# Refining a nanobody against Gp44, step by step

A methionine on a helix of Gp44, flanked by charged side chains, marks the site this nanobody addresses. The site also extends onto loops near both ends of the target sequence. The structures and binding effects described here are model predictions, and experiments might show something different.

Target sequence: MDHRLSSRIDAPYSDSEKAEDMRMMRIVLADYTRNGIATMTESEKVTYLSASLLSAYQLIRSVAGDEWVRSWLEAALYDVKNNPCAVEIRKPS

Starting nanobody: DVQLQASGGGSVQAGGSLRLSCVASQNIEDAISVGWYRQVPGSQRERVALIQLDDINYAGSVEGRFTISRDNAKNSIYLQMNNLKPEDSAVYYCRAYLPSSYWGQGTQVTVSS

Backbone model:
């Protein structure tokens, strides 16, 4: 089973699809920074990110359907079990 | 898919230096993050150094001694390891995250006292 975390769960995963996933994630990460995540307390970061996750989760269910989301969640569970976290919040200077 | 080839490991005495290299099979300039992780037997892989967008982050235990860098023209990521200590001994893995993870095969670093 392919456990790829991407906007495209079914194989194959083309170079153009990878590039679009990278482009979109860069935009979203920049938005978190612009909204001041780096200066939040640890409790505020968790609350903010939880709300962000819940919002995206409901919206993607509406756009892509529950079967797509179920498959994505299976890949996410696999990833958390097998890989360390891949990104960090930049520390304020 | 993206394939990563790690190299540069070896055996050195404490206080020595090594330079690790990781070559990707395709351009990874726009990867969300690229970095180096290390693993000792019986433990999880731990972050050593990470380039995320334009930011660089190090594990506290290596800050000031290790330097991560990249050469996008060569699809390569490097880890310069100076003032090595026995506790730095591990298998070092490079990773590219697009938001899928692609891992190198690992390269052993052994530091003797």
């Amino acid at each position: 089973m392919d456990h790829r975390l991407s906007s495209r769960i079914d194989a194959p995963y083309s170079d153009s699809e990878k590039a679009e996933d990278m482009r979109m994630m860069r935009i979203v990460l920049a938005d978190y920074t612009r909204n001041g995540i780096a200066t939040m307390t640890e409790s505020e970061k968790v609350t903010y990110l939880s709300a962000s996750l819940l919002s995206a989760y409901q919206l993607i269910r509406s756009v892509a359907g529950d079967e797509w989301v179920r498959s994505w969640l299976e890949a996410a569970l696999y990833d958390v079990k097998n890989n360390p976290c891949a990104v960090e919040i930049r520390k304020p200077s | 898919d993206v394939q990563l080839q790690a190299s540069g490991g070896g055996s050195v005495q404490a206080g020595g230096s090594l330079r690790l290299s990781c070559v990707a099979s395709q351009n990874i300039e726009d990867a969300i993050s690229v970095g180096w992780y290390r693993q000792v037997p019986g433990s999880q892989r731990e972050r050593v150094a990470l380039i995320q967008l334009d930011d660089i982050n190090y594990a506290g235990s290596v800050e000031g001694r290790f330097t991560i860098s990249r050469d996008n023209a060569k699809n390569s990521i490097y880890l310069q390891m100076n003032n090595l200590k026995p506790e730095d001994s591990a298998v070092y893995y490079c990773r590219a995250y697009l938001p899928s993870s692609y891992w190198g095969q690992g390269t052993q670093v052994t530091v003797s006292s």

Residues are numbered sequentially along each chain, without an antibody numbering scheme. Each step makes replacements in the best design so far and is judged against it.

## Step 1: D55S

Asp55, in the binder's CDR2, rests against target Arg90 and forms a salt bridge with it. D55S is predicted to have essentially no effect on binding. Serine keeps the contact and hydrogen bonds to Arg90, which may make up for the lost charge. The starting design stays.

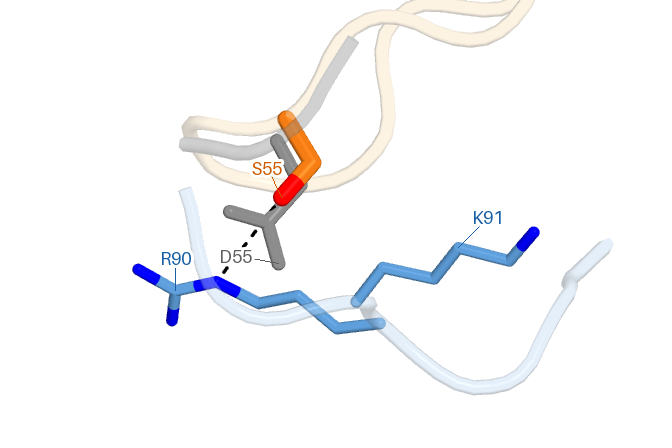
D55S near target Arg90 and Lys91, with the old side chain gray, the new one orange and target residues blue. In every panel, a dashed line is a polar contact in that particular model; some don't hold up in repeat predictions, and the text doesn't count them.

## Step 2: L98M

Leu98, in CDR3, lies against target Met22. Think of L98M as a predicted upgrade to binding. Methionine touches the same residue, while binder Ala31 gains a backbone hydrogen bond to target Arg26, and binder Leu50 meets target Val87 and Glu88. A flexible, unbranched side chain may let the whole nanobody settle more closely. L98M is carried forward.

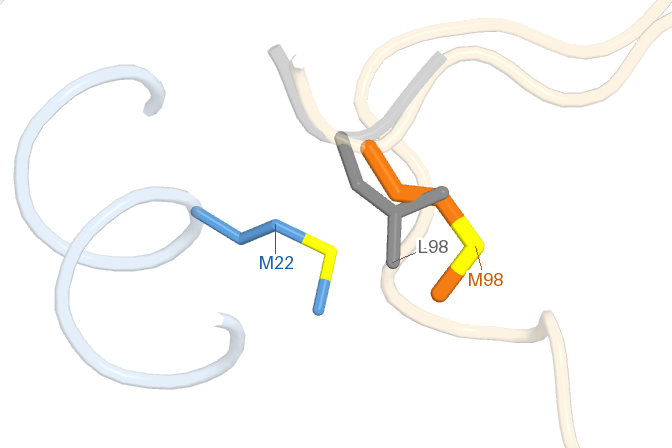
L98M beside target Met22.

## Step 3: D30N + R95G

Asp30, in CDR1, touches target Met22 and bonds through its backbone to Arg26. Arg95, in CDR3, hydrogen bonds to the backbone of target Pro84 and Cys85 and leans on Ala86. The pair probably costs affinity, according to the model. Asn30 keeps the aspartate's contacts, whereas Gly95 makes no lasting ones. That casts suspicion on R95G, though the effects are not separated. Both are dropped.

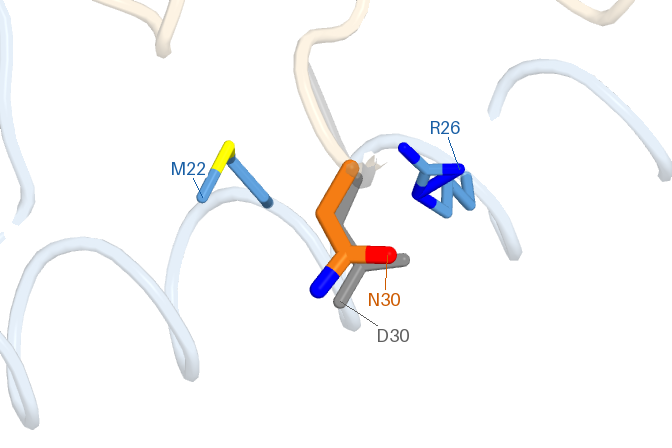
D30N with target Met22 and Arg26.

## Step 4: I32F

Ile32, in CDR1, sits against target Met22 and Met25. The predicted change in binding for I32F is a large decrease. Phenylalanine keeps Met25 and reaches Leu29 but leaves Met22, and neighboring binder Ala31 loses its bond to Arg26. The ring is probably too bulky to sit where isoleucine does. Ile32 stays.

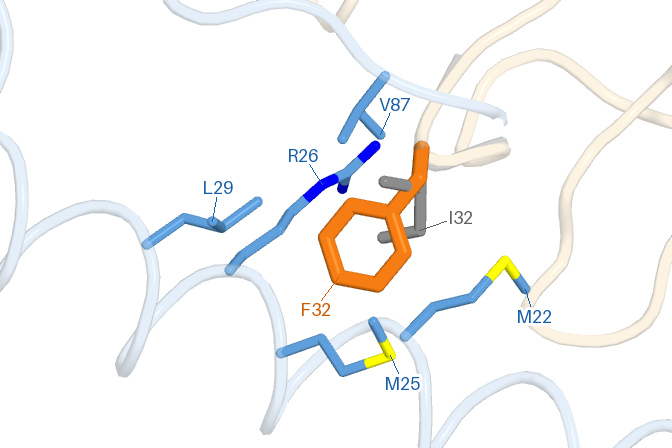
I32F among target Met22, Met25, Arg26, Leu29 and Val87.

## Step 5: R95K

Binder Arg95 bonds to the backbone of target Pro84 and Cys85 and touches Ala86. R95K is predicted to be highly unfavorable. Lysine preserves the positive charge but keeps only the bond to Pro84. Arginine's broad guanidinium group can span neighboring backbone carbonyls, and a single amino group apparently cannot stand in for it. Arg95 stays.

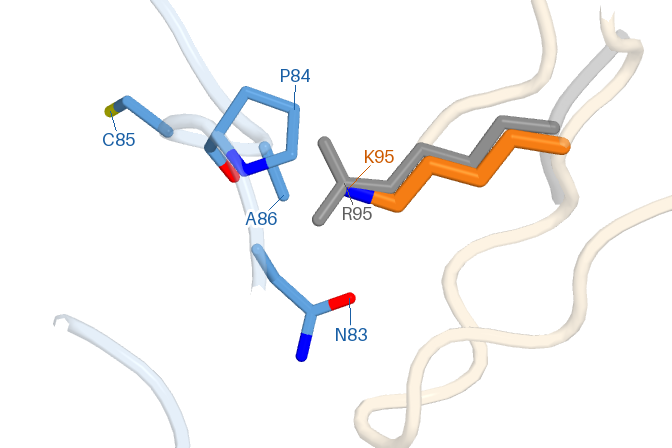
R95K beside target Asn83, Pro84, Cys85 and Ala86.

## Step 6: S100R

Ser100, in CDR3, only grazes target Arg4, Leu5 and Tyr13. In the model, S100R is an upgrade to binding. Arginine lies against Tyr13 and forms a salt bridge with target Asp2, despite approaching the positive Arg4. Binder Met98 gains a backbone hydrogen bond to Tyr13, and binder Asp30 a salt bridge with Arg26. The longer side chain likely engages a region that serine can hardly reach. S100R is kept.

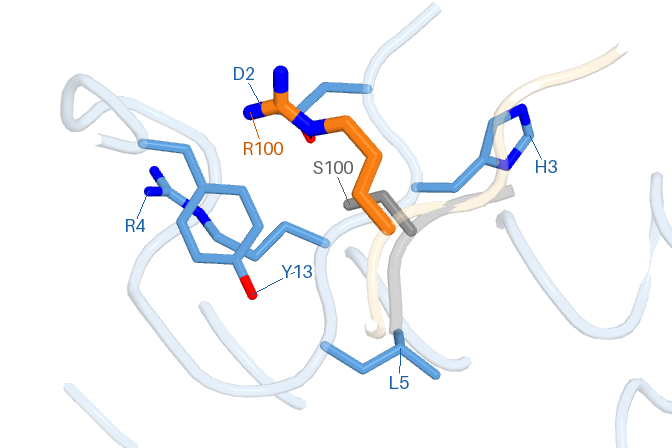
S100R with target Asp2, His3, Arg4, Leu5 and Tyr13.

## Step 7: Y97L + R100S

Tyr97, in CDR3, spans target Met25, Ala86 and Val87, while binder Arg100 engages Asp2 and Tyr13. The prediction here is a large loss in affinity. Leu97 retains only Ala86, and Ser100 trades the arginine's contacts for a hydrogen bond to the backbone of target Leu5. Undoing step 6 likely explains part of the loss, and removing a ring that links helix to loop may add to it. Neither is kept.

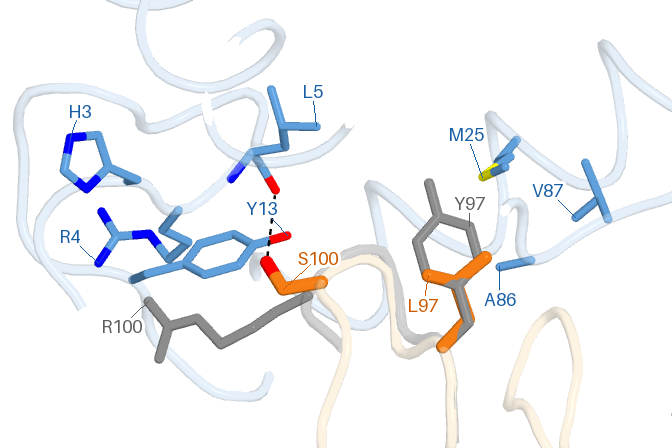
Y97L + R100S with target His3, Arg4, Leu5, Tyr13, Met25, Ala86 and Val87.

## Step 8: N57S

Asn57, in CDR2, makes only glancing contact with target Glu88. The computed change in binding for N57S is negligible. Serine hydrogen bonds to Glu88, but binder Leu50 slips off target Val87, so the changes may cancel. Asn57 remains.

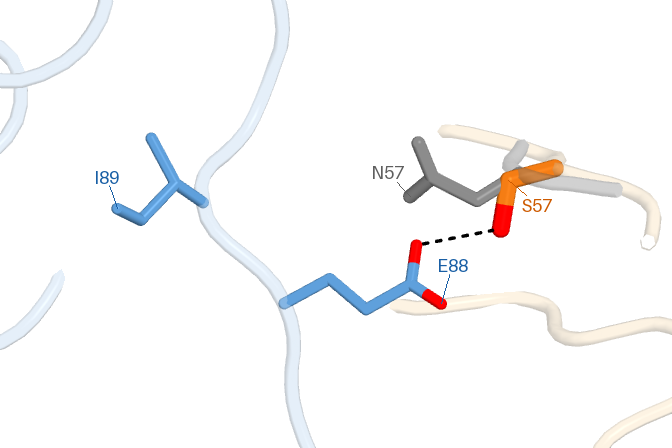
N57S near target Glu88 and Ile89.

## Step 9: M98V + Y102V

Binder Met98 touches target Met22 and bonds through its backbone to Tyr13. Tyr102, also in CDR3, rests on target Lys18. The pair is predicted to be unfavorable. Val98 keeps Met22 but loses the hydrogen bond, and Val102 has no steady partner. Short, branched side chains may lack the reach needed, though either replacement could be responsible. Both are discarded.

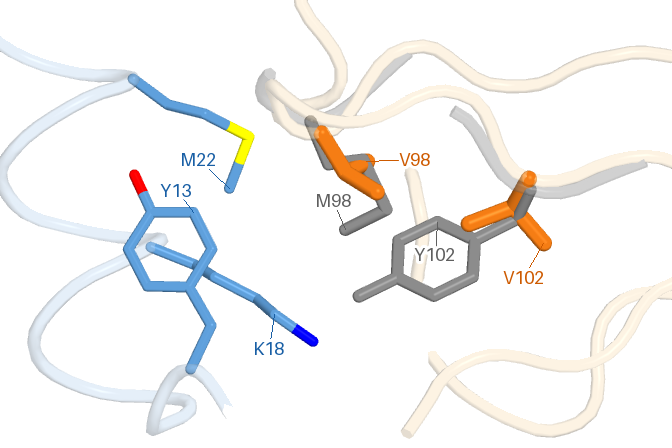
M98V + Y102V with target Tyr13, Lys18 and Met22.

## Step 10: P99L

Pro99, in CDR3, nestles against target Asp21 and Met25. Think of P99L as a modelled downgrade to binding. Leucine adds contacts with target Leu5 and Met22 and a backbone bond to His3. However, binder Met98 loses its bond to Tyr13, and binder Asp30 loses Met22 and its salt bridge with Arg26. Proline's rigid ring may hold the loop in a shape that suits its neighbors. Pro99 stays.

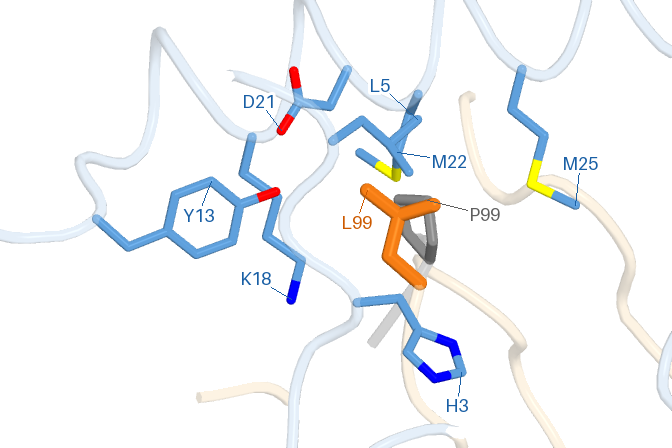
P99L among target His3, Leu5, Tyr13, Lys18, Asp21, Met22 and Met25.

## Step 11: Q26L + N57E

Gln26, in CDR1, brushes target Asp15, and binder Asn57 brushes Glu88. The model points to a probable loss in affinity. Glu57 gains a salt bridge with target Lys91, but Leu26 finds no stable contact. Binder Asp1 also loses its salt bridge with target Lys18, and Met98 its bond to Tyr13. These losses may outweigh the new charge pair, and neither replacement is kept.

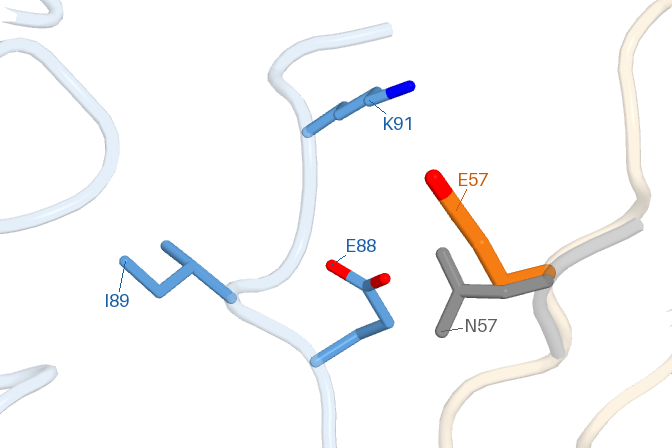
N57E near target Glu88, Ile89 and Lys91.

## Step 12: A31P + R100G

Ala31, in CDR1, lightly touches target Met22 and Arg26, while binder Arg100 engages Asp2 and Tyr13. Computed binding shows a large decrease. Pro31 makes a backbone bond to Arg26, but Gly100 merely skims target Leu5, and the bond from binder Met98 to Tyr13 disappears. Losing the arginine is a plausible cause, although proline may contribute. Both are dropped.

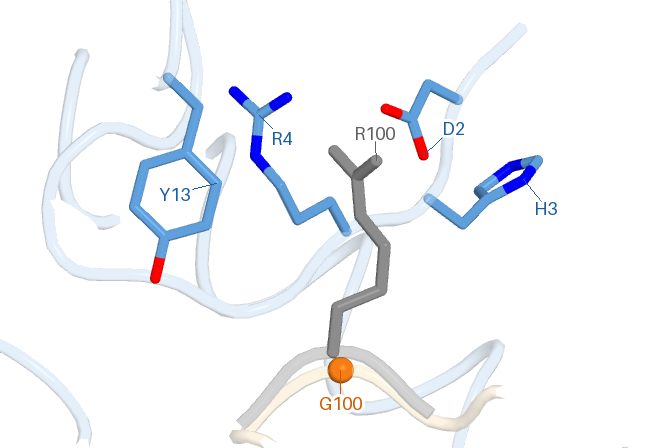
R100G with target Asp2, His3, Arg4 and Tyr13.

## Step 13: M98Y

Binder Met98 contacts target Met22 with its side chain and Tyr13 with its backbone. M98Y is unfavorable in the model. Tyrosine preserves the backbone bond but lies on target Lys18 instead of Met22. The stiff ring seems unable to follow methionine onto that hydrophobic patch. Met98 stays.

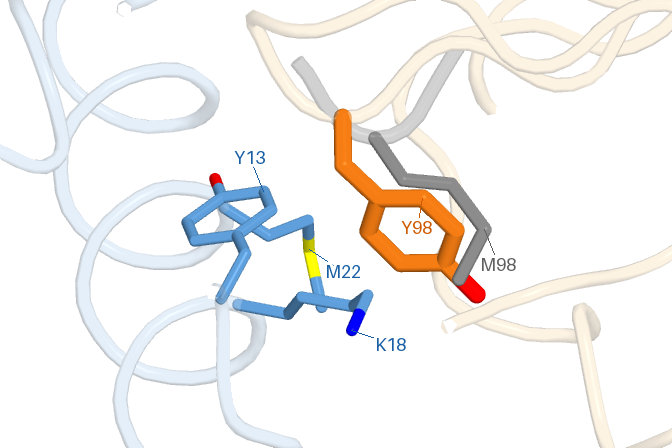
M98Y with target Tyr13, Lys18 and Met22.

## Step 14: P99I

Binder Pro99 touches target Asp21 and Met25. Read P99I as a predicted downgrade. Isoleucine adds target Tyr13 and Met22, yet, as with leucine, binder Asp30 loses its salt bridge and Met98 its backbone bond. Again, loop shape seems to matter more than extra contact. Pro99 is retained.

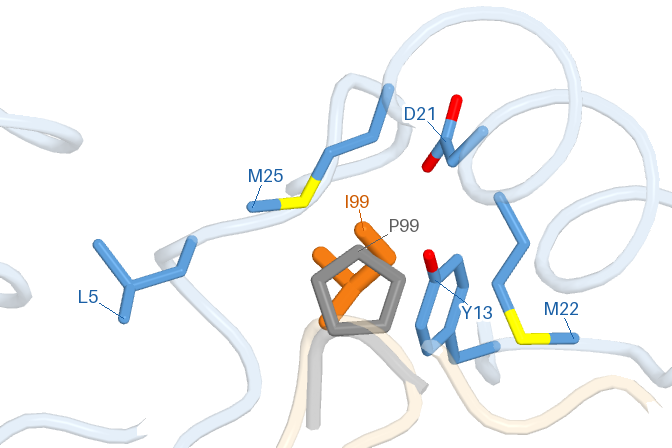
P99I among target Leu5, Tyr13, Asp21, Met22 and Met25.

## Step 15: L50D + N57S

In CDR2, Leu50 lies against target Val87 and Glu88, and Asn57 grazes Glu88. The model suggests a probable gain in affinity. Asp50 forms a salt bridge with target Arg90, and binder Ser57, Gln52 and Asp55 all make new contacts with that arginine. This appears to outweigh Arg90's approach to the positive binder Arg47, along with the loss of Asp30's salt bridge and of binder Tyr37's bond to target Cys85. N57S alone was neutral, so Asp50 is the likely driver, perhaps helped by serine. Both are carried forward.

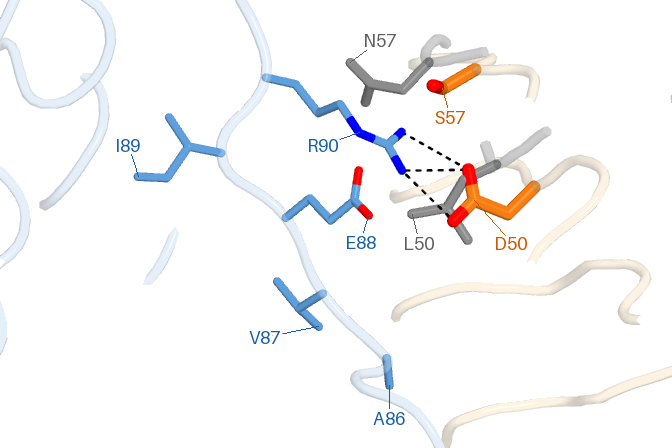
L50D + N57S with target Ala86, Val87, Glu88, Ile89 and Arg90.

## Step 16: L53F

Leu53, in CDR2, rests on target Arg26 and Leu29. L53F brings no real change in predicted binding. Phenylalanine covers the same residues, while binder Asp30 and Ala31 lose their backbone bonds to Arg26. The contacts do not explain why this costs so little. Leu53 stays.

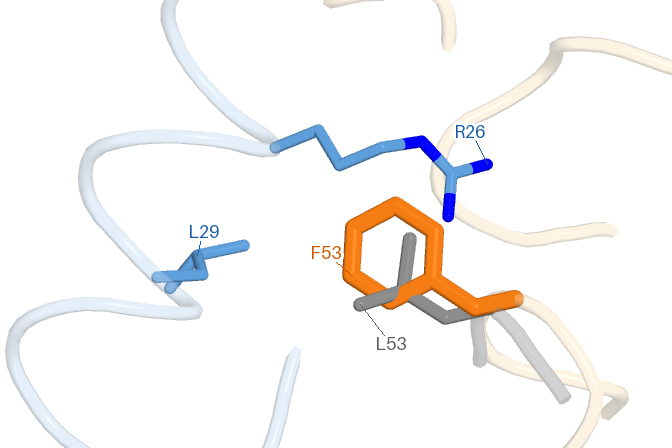
L53F beside target Arg26 and Leu29.

## Step 17: R95I

Binder Arg95 still engages target Pro84, Cys85 and Ala86. R95I is predicted to be unfavorable. Isoleucine makes no steady contact with the target, probably because it is too short, and its side chain cannot donate hydrogen bonds. Arg95 stays.

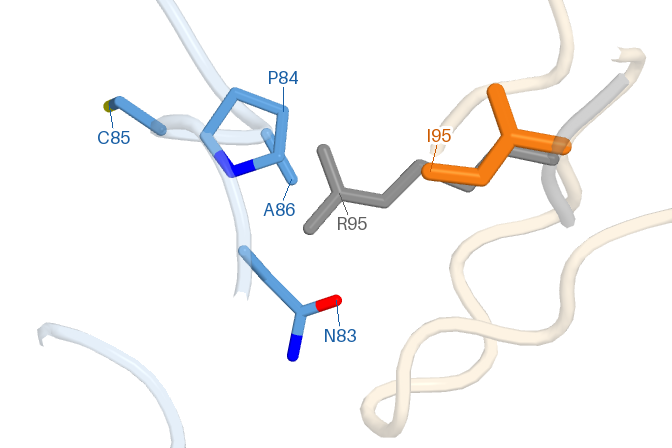
R95I near target Asn83, Pro84, Cys85 and Ala86.

## Step 18: R95V

This replacement starts from the same Arg95, bonded to the backbone of target Pro84 and Cys85. Think of R95V as a computed downgrade to binding. Valine also loses touch with the loop, and a new bond from binder Arg100 to the backbone of target Ile9 evidently does not compensate. Arg95 is kept.

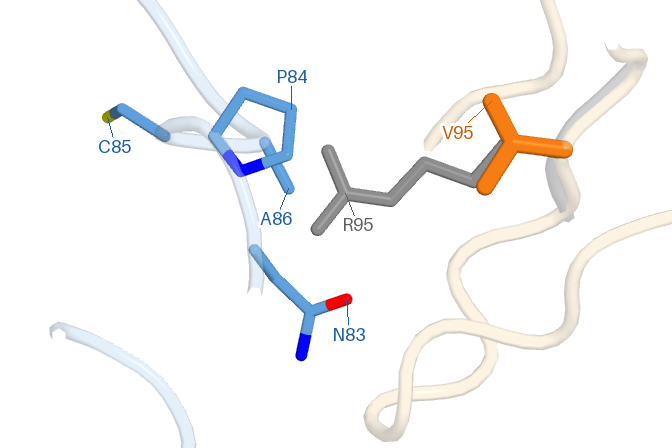
R95V near target Asn83, Pro84, Cys85 and Ala86.

## The resulting design

The best design overall comes from step 15 and carries L50D + N57S + L98M + S100R. It is predicted to bind far better than the start, and its modelled interface is confident.

Final nanobody: DVQLQASGGGSVQAGGSLRLSCVASQNIEDAISVGWYRQVPGSQRERVADIQLDDISYAGSVEGRFTISRDNAKNSIYLQMNNLKPEDSAVYYCRAYMPRSYWGQGTQVTVSS

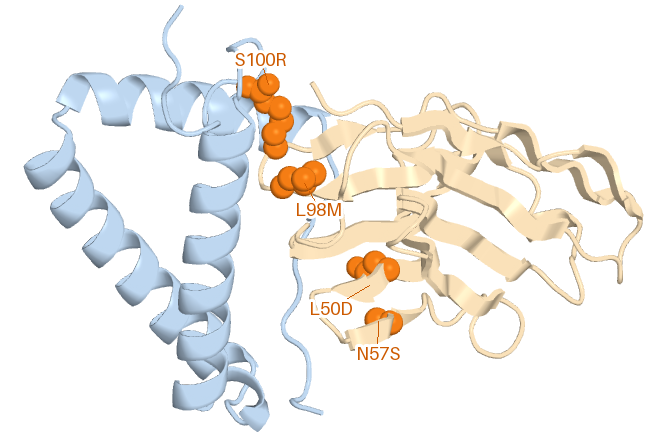
The whole final complex, with the target pale blue, the binder pale orange and side chains that differ from the start as orange spheres.

## What Gp44 wants from a binder

Against target Met22 and Met25, the predictions favor well-fitted nonpolar side chains: Ile32, flexible Met98 and rigid Pro99. Tyr97 links this helix to target Ala86 and Val87, though it was never replaced alone.

On the loops, they favor long hydrogen-bond donors and complementary charge. Arg95 grips the backbone of target Pro84 and Cys85, and every replacement tried there fares worse. Arg100 lies on target Tyr13 and, in the final model, bonds to the backbone of Arg8 and Ala11 instead of pairing with Asp2. Target Arg90 suits an acidic, polar cluster built around binder Asp50 with Gln52, Asp55 and Ser57.

The predictions argue against aromatic rings at binder positions 32 and 98, larger aliphatic side chains at 99, very small residues at 100, and even lysine at 95. Positions 53, 55 and 57 each tolerate the single replacement tried there. Judge any new contact together with what it displaces elsewhere.